# Design review: a nanobody against a Ferruginibacter Rrf2 regulator

This site asks a binder to cover hydrophobic side chains while accommodating the acids, amides and lysines among them. It is a mostly helical surface on an Rrf2 family transcriptional regulator from Ferruginibacter sp., and the binder is a nanobody.

Target sequence, possibly a single domain: MISKACQYAIRAVIFLASKADDKIKLNVKQIAKEIDAPEAFTAKTLQLLNKHKIITSLKGPYGGFFIEDYQMDTPIIDIVNAIDGLQIFTACGLGLKQCFAAHPCAFHDIYTVLRNSLQKAFEKTTIRKLAKKIENGTHFLSGIQTKKK

Starting nanobody: QVQLVESGGGSVQAGGSLRLSCAASGKTNTIRSMGWFRQAPGKEREGVAALRVLTGSTYYADSVKGRFTVSLDNAKNTVYLQMNSLKPEDTALYYCAASRIYADEELSPGEYDYWGQGTQVTVSA

The predicted pose of the binder on its target:
Amino acid sequence: MISKACQYAIRAVIFLASKADDKIKLNVKQIAKEIDAPEAFTAKTLQLLNKHKIITSLKGPYGGFFIEDYQMDTPIIDIVNAIDGLQIFTACGLGLKQCFAAHPCAFHDIYTVLRNSLQKAFEKTTIRKLAKKIENGTHFLSGIQTKKK
Amino acid sequence: QVQLVESGGGSVQAGGSLRLSCAASGKTNTIRSMGWFRQAPGKEREGVAALRVLTGSTYYADSVKGRFTVSLDNAKNTVYLQMNSLKPEDTALYYCAASRIYADEELSPGEYDYWGQGTQVTVSA
Repeated sequence: MISKACQYAIRAVIFLASKADDKIKLNVKQIAKEIDAPEAFTAKTLQLLNKHKIITSLKGPYGGFFIEDYQMDTPIIDIVNAIDGLQIFTACGLGLKQCFAAHPCAFHDIYTVLRNSLQKAFEKTTIRKLAKKIENGTHFLSGIQTKKK
Repeated sequence: QVQLVESGGGSVQAGGSLRLSCAASGKTNTIRSMGWFRQAPGKEREGVAALRVLTGSTYYADSVKGRFTVSLDNAKNTVYLQMNSLKPEDTALYYCAASRIYADEELSPGEYDYWGQGTQVTVSA
């Protein structure tokens, strides 16, 4: 399972991607509000994403965070790697340190099929694809809200 | 845009070894796979060895398994091909290639976006 940090990172990236056509740059406060996450946590997450070149930052009074067009084709697995690393795709289902095809744990065969399917989905799903689904109104970045300004 | 520069080609007697290098420059953070391909005169370009940058997983053509090893130095953005136990049929122009996607078939040339100019490997009988 991907971490809470990674879940927020994906939501932040998709929000930024939804603004890419308008060339809008957003600050931490704006992003944190949209994804319903704490500002301090969002700031740290955005710095990691920028360090891995998944998003771009510009310093100064007209700066902020944004996504360049070449970054729109980034697969979601790269975000998972930047925030969590890849243990979700390589770890044993039972937590054994040495679990591989020649020396399988009891759960190895079943878990490997599911894990590989998850990895393939994350490799094939891009920021562009997810942003399009949000833009079309068929999928959401936040939970149901009872009041909105 | 990524530029790839191969080096390390040359002539060697059968049974010998060569180490090819491929340095990547430009927007290297967009590279997801790197591979080595070869083309002998009158033949189509074929995959030799490849790796996925993210996982380090490697792929080899059956004709080179056990003799060739592909590796990556992430710090230098450089992929290597160690070629041991060389045979005359390994004689070819060797190309480095890079892809922006996680390919389904890592040894398929059609999956690769960027190519080097090639480096000649000649293996004498």

All structures and outcomes here come from computation, not measurement. Each round edits the working design, meaning the best so far. Numbering is sequential along each chain and follows no antibody scheme. Target residues are labelled as such; all others belong to the nanobody's binding loops, CDR1 to CDR3.

## Round 1: serine in place of Ile101, proline in place of Ala103

Neither original CDR3 residue touches the target steadily. With these edits, the nanobody ends up with better predicted binding, and both are kept. Ser101 makes no steady contact and Pro103 only grazes target Lys124, so contacts explain little; proline may stiffen the loop.

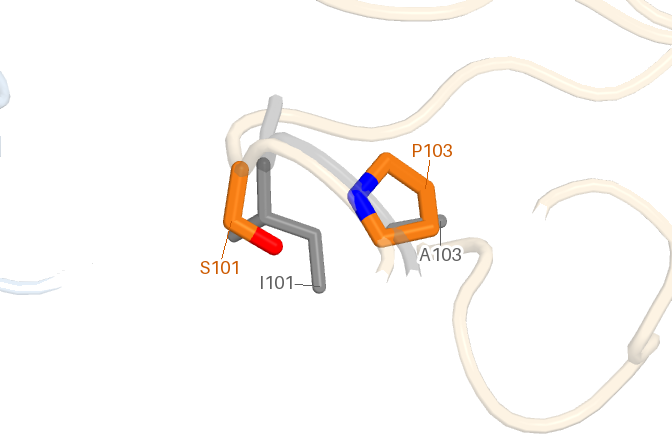
Ser101 and Pro103 in orange replace isoleucine and alanine in gray; target residues, blue in other close-ups, are too distant to appear. Each close-up shows one of several predicted models, with close polar atoms joined by dashes; the text goes by what most predictions agree on, which may be fewer bonds.

## Round 2: valine in place of Asn29, phenylalanine in place of Arg32 and Tyr102, isoleucine in place of Arg52

Asn29 rests against target Lys53. Arg32 lies on target Pro75 and forms a salt bridge with target Asp78, as Arg52 does with target Glu123. Tyr102 covers target Pro75, Ile77 and Glu123, with a hydrogen bond to target Asp78 and a backbone hydrogen bond to target Lys124.

Put simply, the nanobody is predicted to stick far less tightly, and the edits are dropped. No reliable pose emerges, plausibly because so many polar partners disappear together.

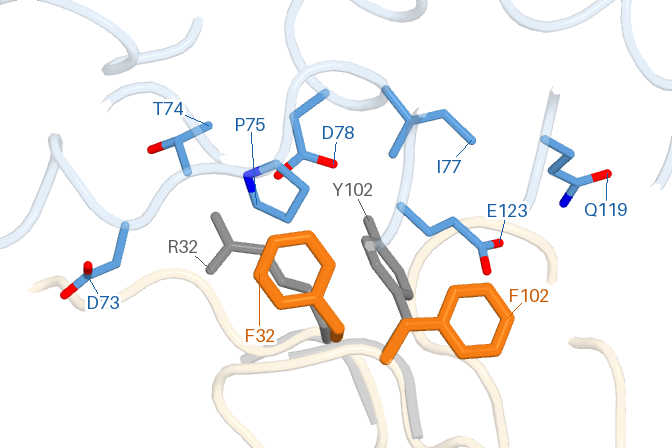
The Phe32 and Phe102 edits, overlaid on the earlier pose near target Pro75, Ile77 and Asp78.

## Round 3: tyrosine in place of Arg32, arginine in place of Tyr102

Both original residues engage target Pro75 and Asp78. The computed effect on binding is strongly negative, so the working design stands. The variant has no dependable placement, suggesting that ring and charge cannot simply trade places.

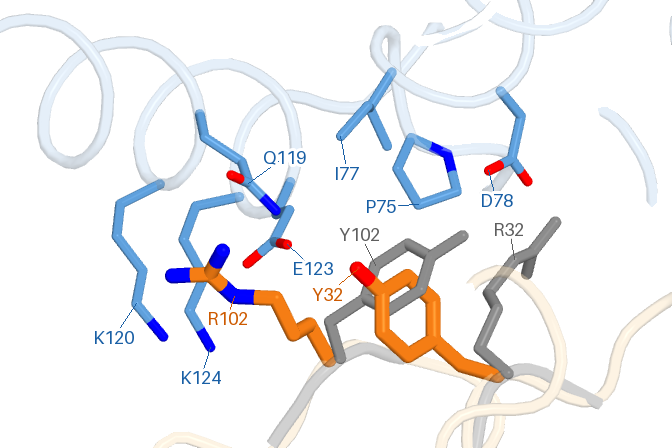
The Tyr32 and Arg102 edits, overlaid on the earlier pose near target Pro75, Asp78 and Glu123.

## Round 4: serine in place of Thr30, arginine in place of Pro103

Thr30 leans on target Tyr70, while Pro103 brushes target Lys124. When these edits are modeled, the complex is greatly destabilized, and neither is kept. The pose is uncertain; losing threonine's methyl group or proline's rigidity could contribute.

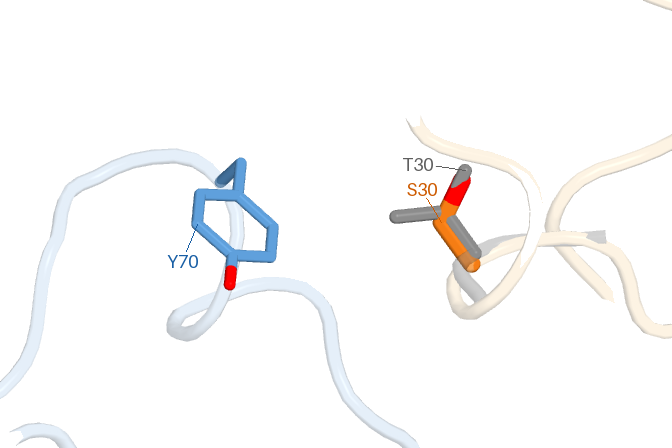
The Ser30 edit, overlaid on the earlier pose beside target Tyr70.

## Round 5: glutamine in place of Asn29, asparagine in place of Arg52

Asn29 contacts target Lys53, and Arg52 pairs with target Glu123. As far as predicted binding goes, the edits are about neutral and are not adopted. Gln29 skims target Lys53 and Tyr70, and Asn52 scarcely reaches target Glu123, suggesting that this salt bridge is dispensable.

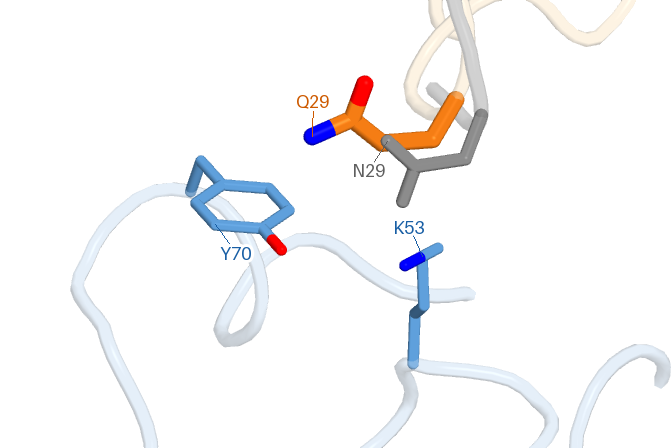
The Gln29 edit beside target Lys53 and Tyr70.

## Round 6: tyrosine in place of Arg52 and Asp104

Arg52 and Asp104 form salt bridges with target Glu123 and Lys124, respectively. Predicted affinity afterward stands far below that of the working design, which stays. No trustworthy pose results. Since round 5 tolerates losing Arg52, the missing Asp104 or the added bulk is the likelier cause.

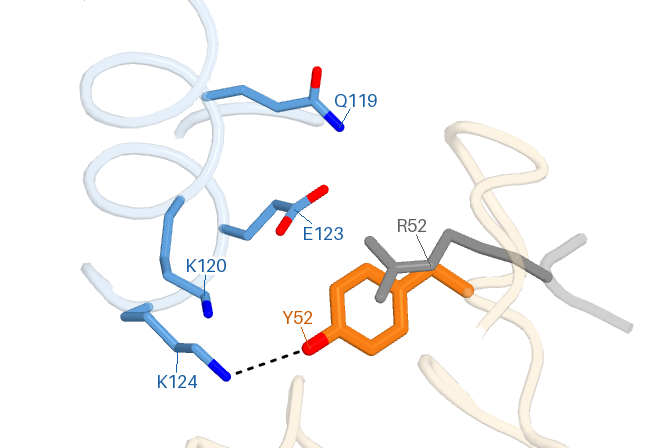
The Tyr52 edit near target Gln119, Lys120 and Glu123.

## Round 7: phenylalanine in place of Leu54, valine in place of Thr55 and Pro103, serine in place of Tyr102

Leu54, in CDR2, nestles against target Ile77, Asn81 and Leu86, and Tyr102 spans target Pro75, Ile77 and Glu123. Thr55 and Pro103 graze target Leu86 and Lys124, respectively. The nanobody ends up binding far worse in the prediction, and the edits are discarded. Its placement is unresolved, perhaps because both contacts with target Ile77 are disturbed.

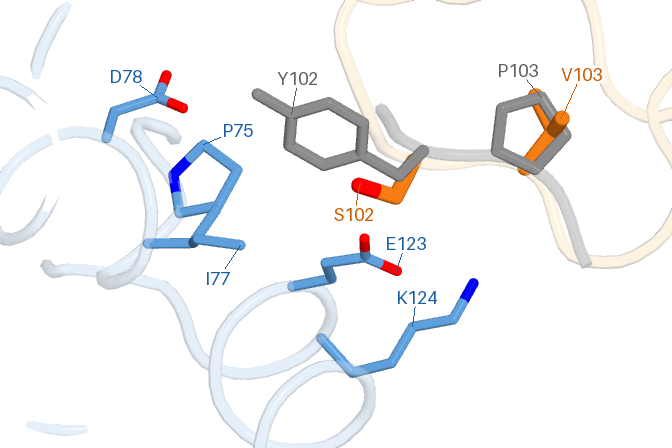
The Ser102 and Val103 edits, overlaid on the earlier pose near target Pro75, Ile77 and Lys124.

## Round 8: leucine in place of Thr30, lysine in place of Arg52, arginine in place of Gly56, asparagine in place of Ser57

Thr30 touches target Tyr70 and Arg52 pairs with target Glu123; Gly56 and Ser57 lack steady partners. Together, the edits are expected to make the nanobody stick more tightly, and all join the working design.

Leu30 keeps the contact with target Tyr70, Lys52 both lies against and pairs with target Glu123, and Asn57 hydrogen-bonds to target Gln119. Arg56 finds no steady partner. The gains may outweigh two losses, Asn29's packing against target Lys53 and Tyr102's hydrogen bond to target Asp78, but no single edit can be credited.

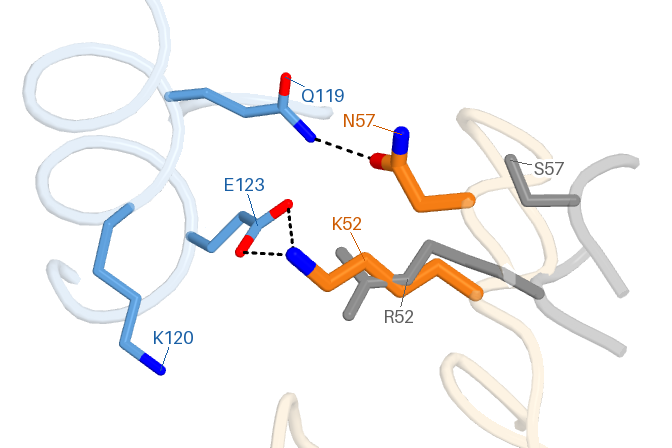
The Lys52 and Asn57 edits near target Gln119, Lys120 and Glu123.

## Round 9: serine in place of Arg32, tryptophan in place of Tyr102, aspartate in place of Pro103, tyrosine in place of Asp104

Arg32 pairs with target Asp78 and shares target Pro75 with Tyr102. Pro103 grazes target Lys124, while Asp104 pairs with that lysine and makes a backbone hydrogen bond to target Lys120. The predicted effect on binding is heavily negative, and nothing carries forward. No convincing pose remains, possibly reflecting the lost salt bridges.

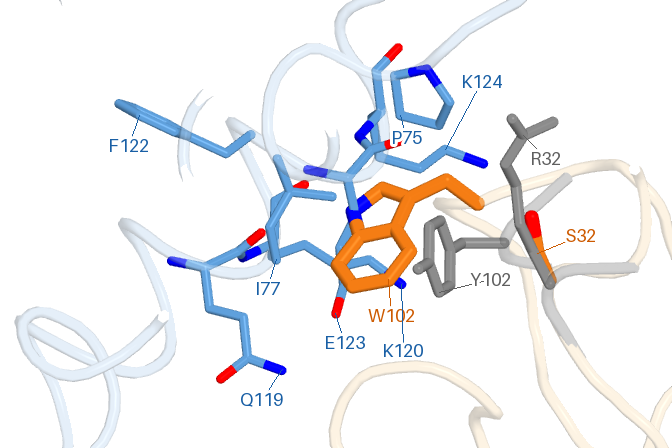
The Ser32 and Trp102 edits, overlaid on the earlier pose near target Pro75, Ile77 and Glu123.

## Round 10: threonine in place of Leu30, glycine in place of Lys52

Leu30 meets target Tyr70, and Lys52 engages target Glu123. Modeled with these edits, the complex is about as stable, and the working design is unchanged.

Thr30 still meets target Tyr70, but Gly52 has no steady contact. Leu54 loses target Ile77, and Asn57 its bond to target Gln119. Tyr102 gives up its backbone bond to target Lys124 but regains its hydrogen bond to target Asp78, which may partly compensate.

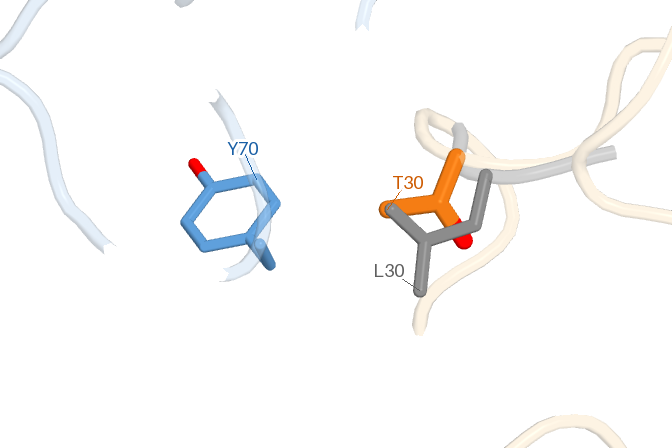
The Thr30 edit beside target Tyr70.

## Round 11: histidine in place of Asn29, valine in place of Ser33

In CDR1, Asn29 now only skims target Lys53 and Tyr70, and Ser33 has no steady contact. For predicted binding, the pair is beneficial and is carried forward. His29 restores packing against target Lys53, a plausible source of the gain, although Val33, also without steady contact, could help by shaping the loop.

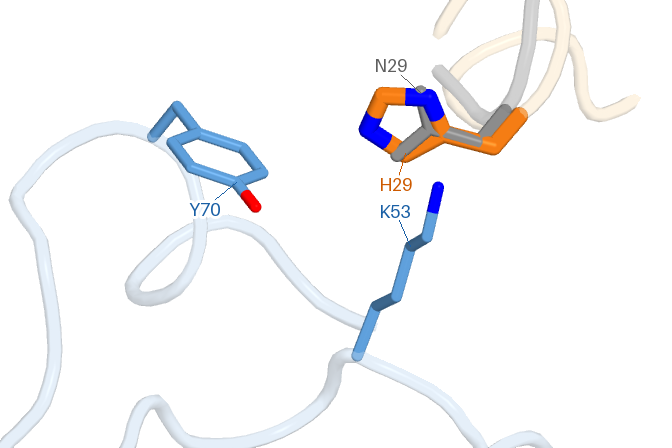
The His29 edit beside target Lys53 and Tyr70.

## Round 12: methionine in place of His29, valine in place of Leu30, tyrosine in place of Leu54, histidine in place of Thr55

His29 and Leu30 rest on target Lys53 and Tyr70, respectively. Leu54 covers target Ile77, Asn81 and Leu86, while Thr55 now touches and hydrogen-bonds to target Gln119. Computed affinity falls far below that of the working design, which is retained.

Met29 and Val30 both contact target Tyr70. Tyr54 makes just a backbone hydrogen bond to target Asn81, and His55 takes over target Ile77 and Leu86. Although Tyr102 regains target Asp78, Lys52 loses its packing against target Glu123 and Asn57 its bond to target Gln119, suggesting a poorer CDR2 fit.

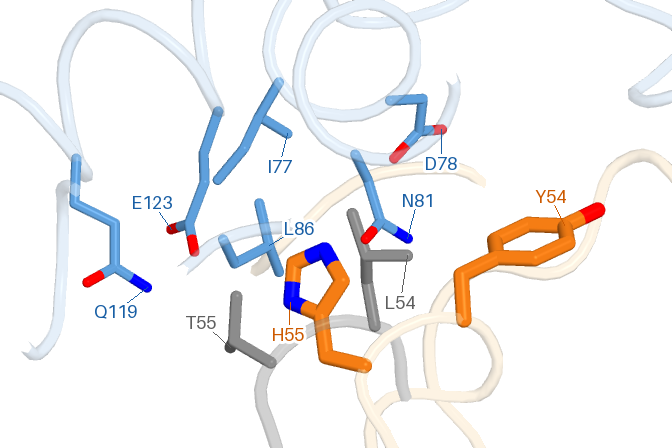
The Tyr54 and His55 edits near target Ile77, Asn81, Leu86 and Gln119.

## Round 13: tyrosine in place of Leu30, serine in place of Arg32, leucine in place of Tyr102, glycine in place of Glu106

Leu30 touches target Tyr70, and Tyr102 covers target Pro75 and Ile77. Arg32 and Glu106 pair with target Asp78 and Lys120, respectively. In short, the edits greatly loosen the predicted hold and are dropped. The pose is unreliable, perhaps because the salt bridges and central ring vanish together.

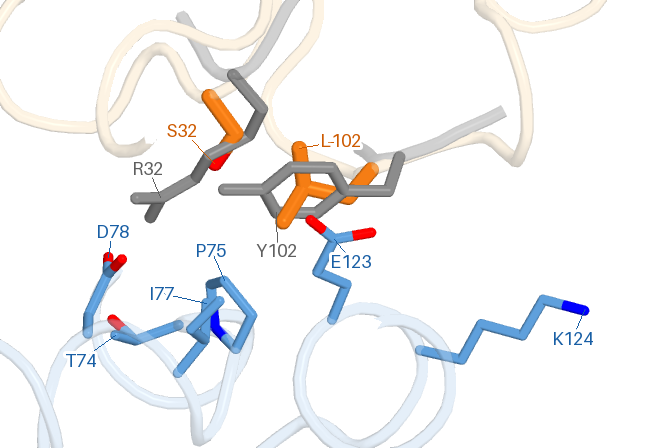
The Ser32 and Leu102 edits near target Pro75, Ile77 and Asp78.

## Round 14: isoleucine in place of Leu54, phenylalanine in place of Thr55

Leu54 sits against target Ile77, Asn81 and Leu86, and Thr55 bonds to target Gln119. The modeled effect on binding is sharply negative, so neither edit stays.

Ile54 merely brushes target Asp78, Asn81 and Leu86. Phe55 spreads over target Ile77, Leu86, Phe89 and Gln119, while Lys52 loses its packing against target Glu123. The ring's broad contact apparently cannot replace leucine's fit and threonine's hydrogen bond.

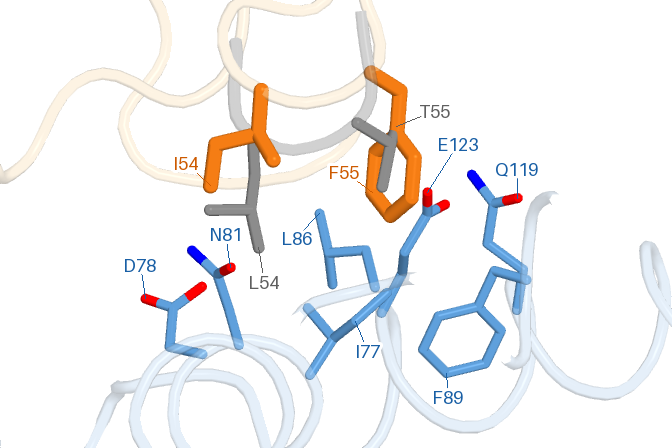
The Ile54 and Phe55 edits near target Ile77, Leu86, Phe89 and Gln119.

## Round 15: aspartate in place of Thr55, isoleucine in place of Tyr102

Thr55 engages target Gln119, and Tyr102 lies across target Pro75, Ile77 and Glu123. With these edits the modeled complex is severely destabilized, and both are set aside. No clear pose emerges; isoleucine may not cover the ring's footprint, or aspartate may be repelled by nearby target acids.

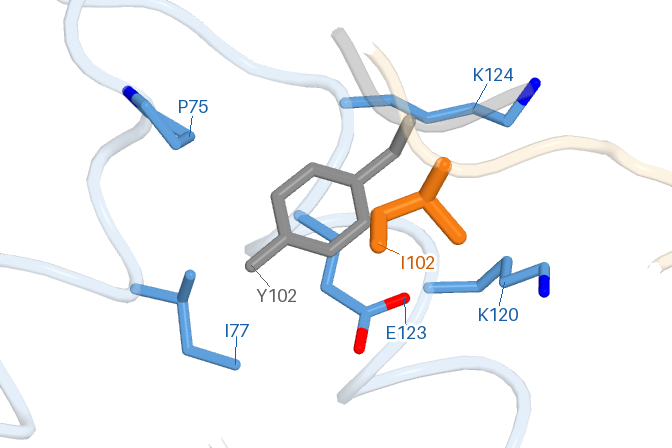
The Ile102 edit near target Pro75, Ile77 and Glu123.

## Round 16: threonine in place of Asn57, tryptophan in place of Asp104

Asn57 bonds to target Gln119, and Asp104 to target Lys120 and Lys124. As far as computed binding goes, the pair is highly detrimental and is not kept. Thr57 hardly reaches target Gln119, while Trp104 lies against both lysines. Packing seems a poor substitute for the lost polar bonds.

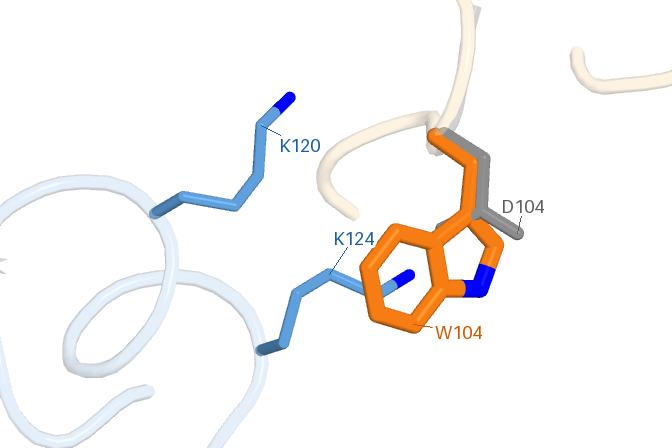
The Trp104 edit beside target Lys120 and Lys124.

## Round 17: tyrosine in place of Leu30 and Leu54, isoleucine in place of Thr55, histidine in place of Tyr102

Leu30 meets target Tyr70, Thr55 bonds to target Gln119, and Leu54 and Tyr102 share target Ile77. Expected affinity stands far below that of the working design, which remains. Without a credible pose, contacts cannot identify the cause.

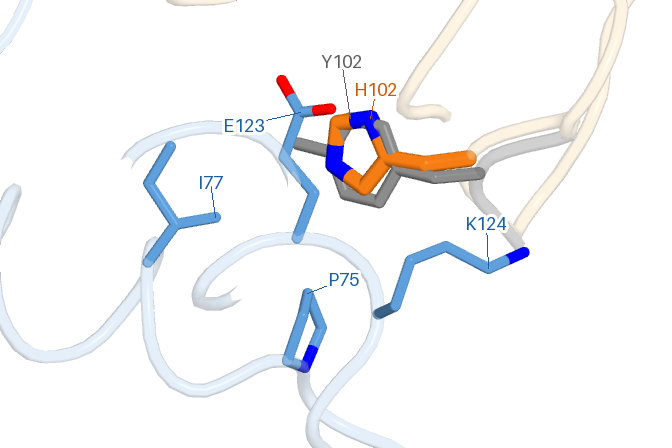
The His102 edit near target Pro75, Ile77, Glu123 and Lys124.

## The resulting design

The best design overall comes from round 11 and includes the edits of rounds 1 and 8. It is predicted to bind far better than the start, with moderate confidence in its interface.

Final sequence: QVQLVESGGGSVQAGGSLRLSCAASGKTHLIRVMGWFRQAPGKEREGVAALKVLTRNTYYADSVKGRFTVSLDNAKNTVYLQMNSLKPEDTALYYCAASRSYPDEELSPGEYDYWGQGTQVTVSA

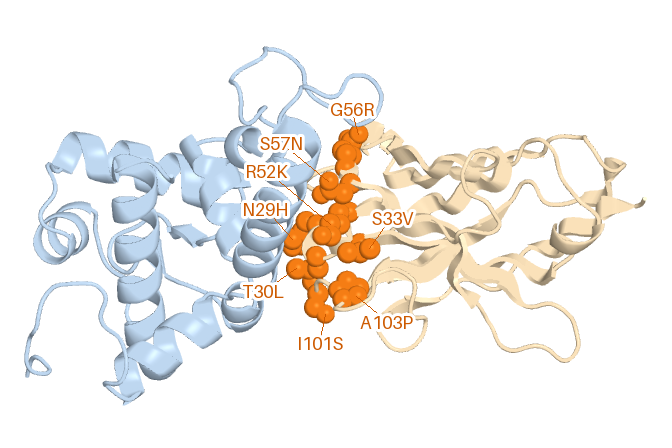
The final complex, with the target pale blue, the nanobody pale orange and side chains that differ from the start as orange spheres.

## What this target wants from a binder

The predictions favor a core of aromatic Tyr102 over target Pro75 and Ile77, with aliphatic Leu54 against target Ile77, Asn81 and Leu86. Around it they favor complementary charges: Arg32 for target Asp78, Asp104 for target Lys124 and Glu106 for target Lys120. Small polar side chains, Thr55 and Asn57, suit target Gln119. His29 covers target Lys53, and Pro103 makes a backbone hydrogen bond to target Lys120 in the final model.

There appears to be more freedom at position 30, where leucine or threonine meets target Tyr70, and at position 52, where lysine pairs with target Glu123 but sits near the like charge of target Lys120.

The predictions argue against replacing Tyr102 or Arg32, changing Leu54 and Thr55 together, or putting an aromatic ring in place of Asp104. Every round combines edits, so these preferences are inferred from recurring patterns, and no position's contribution is isolated.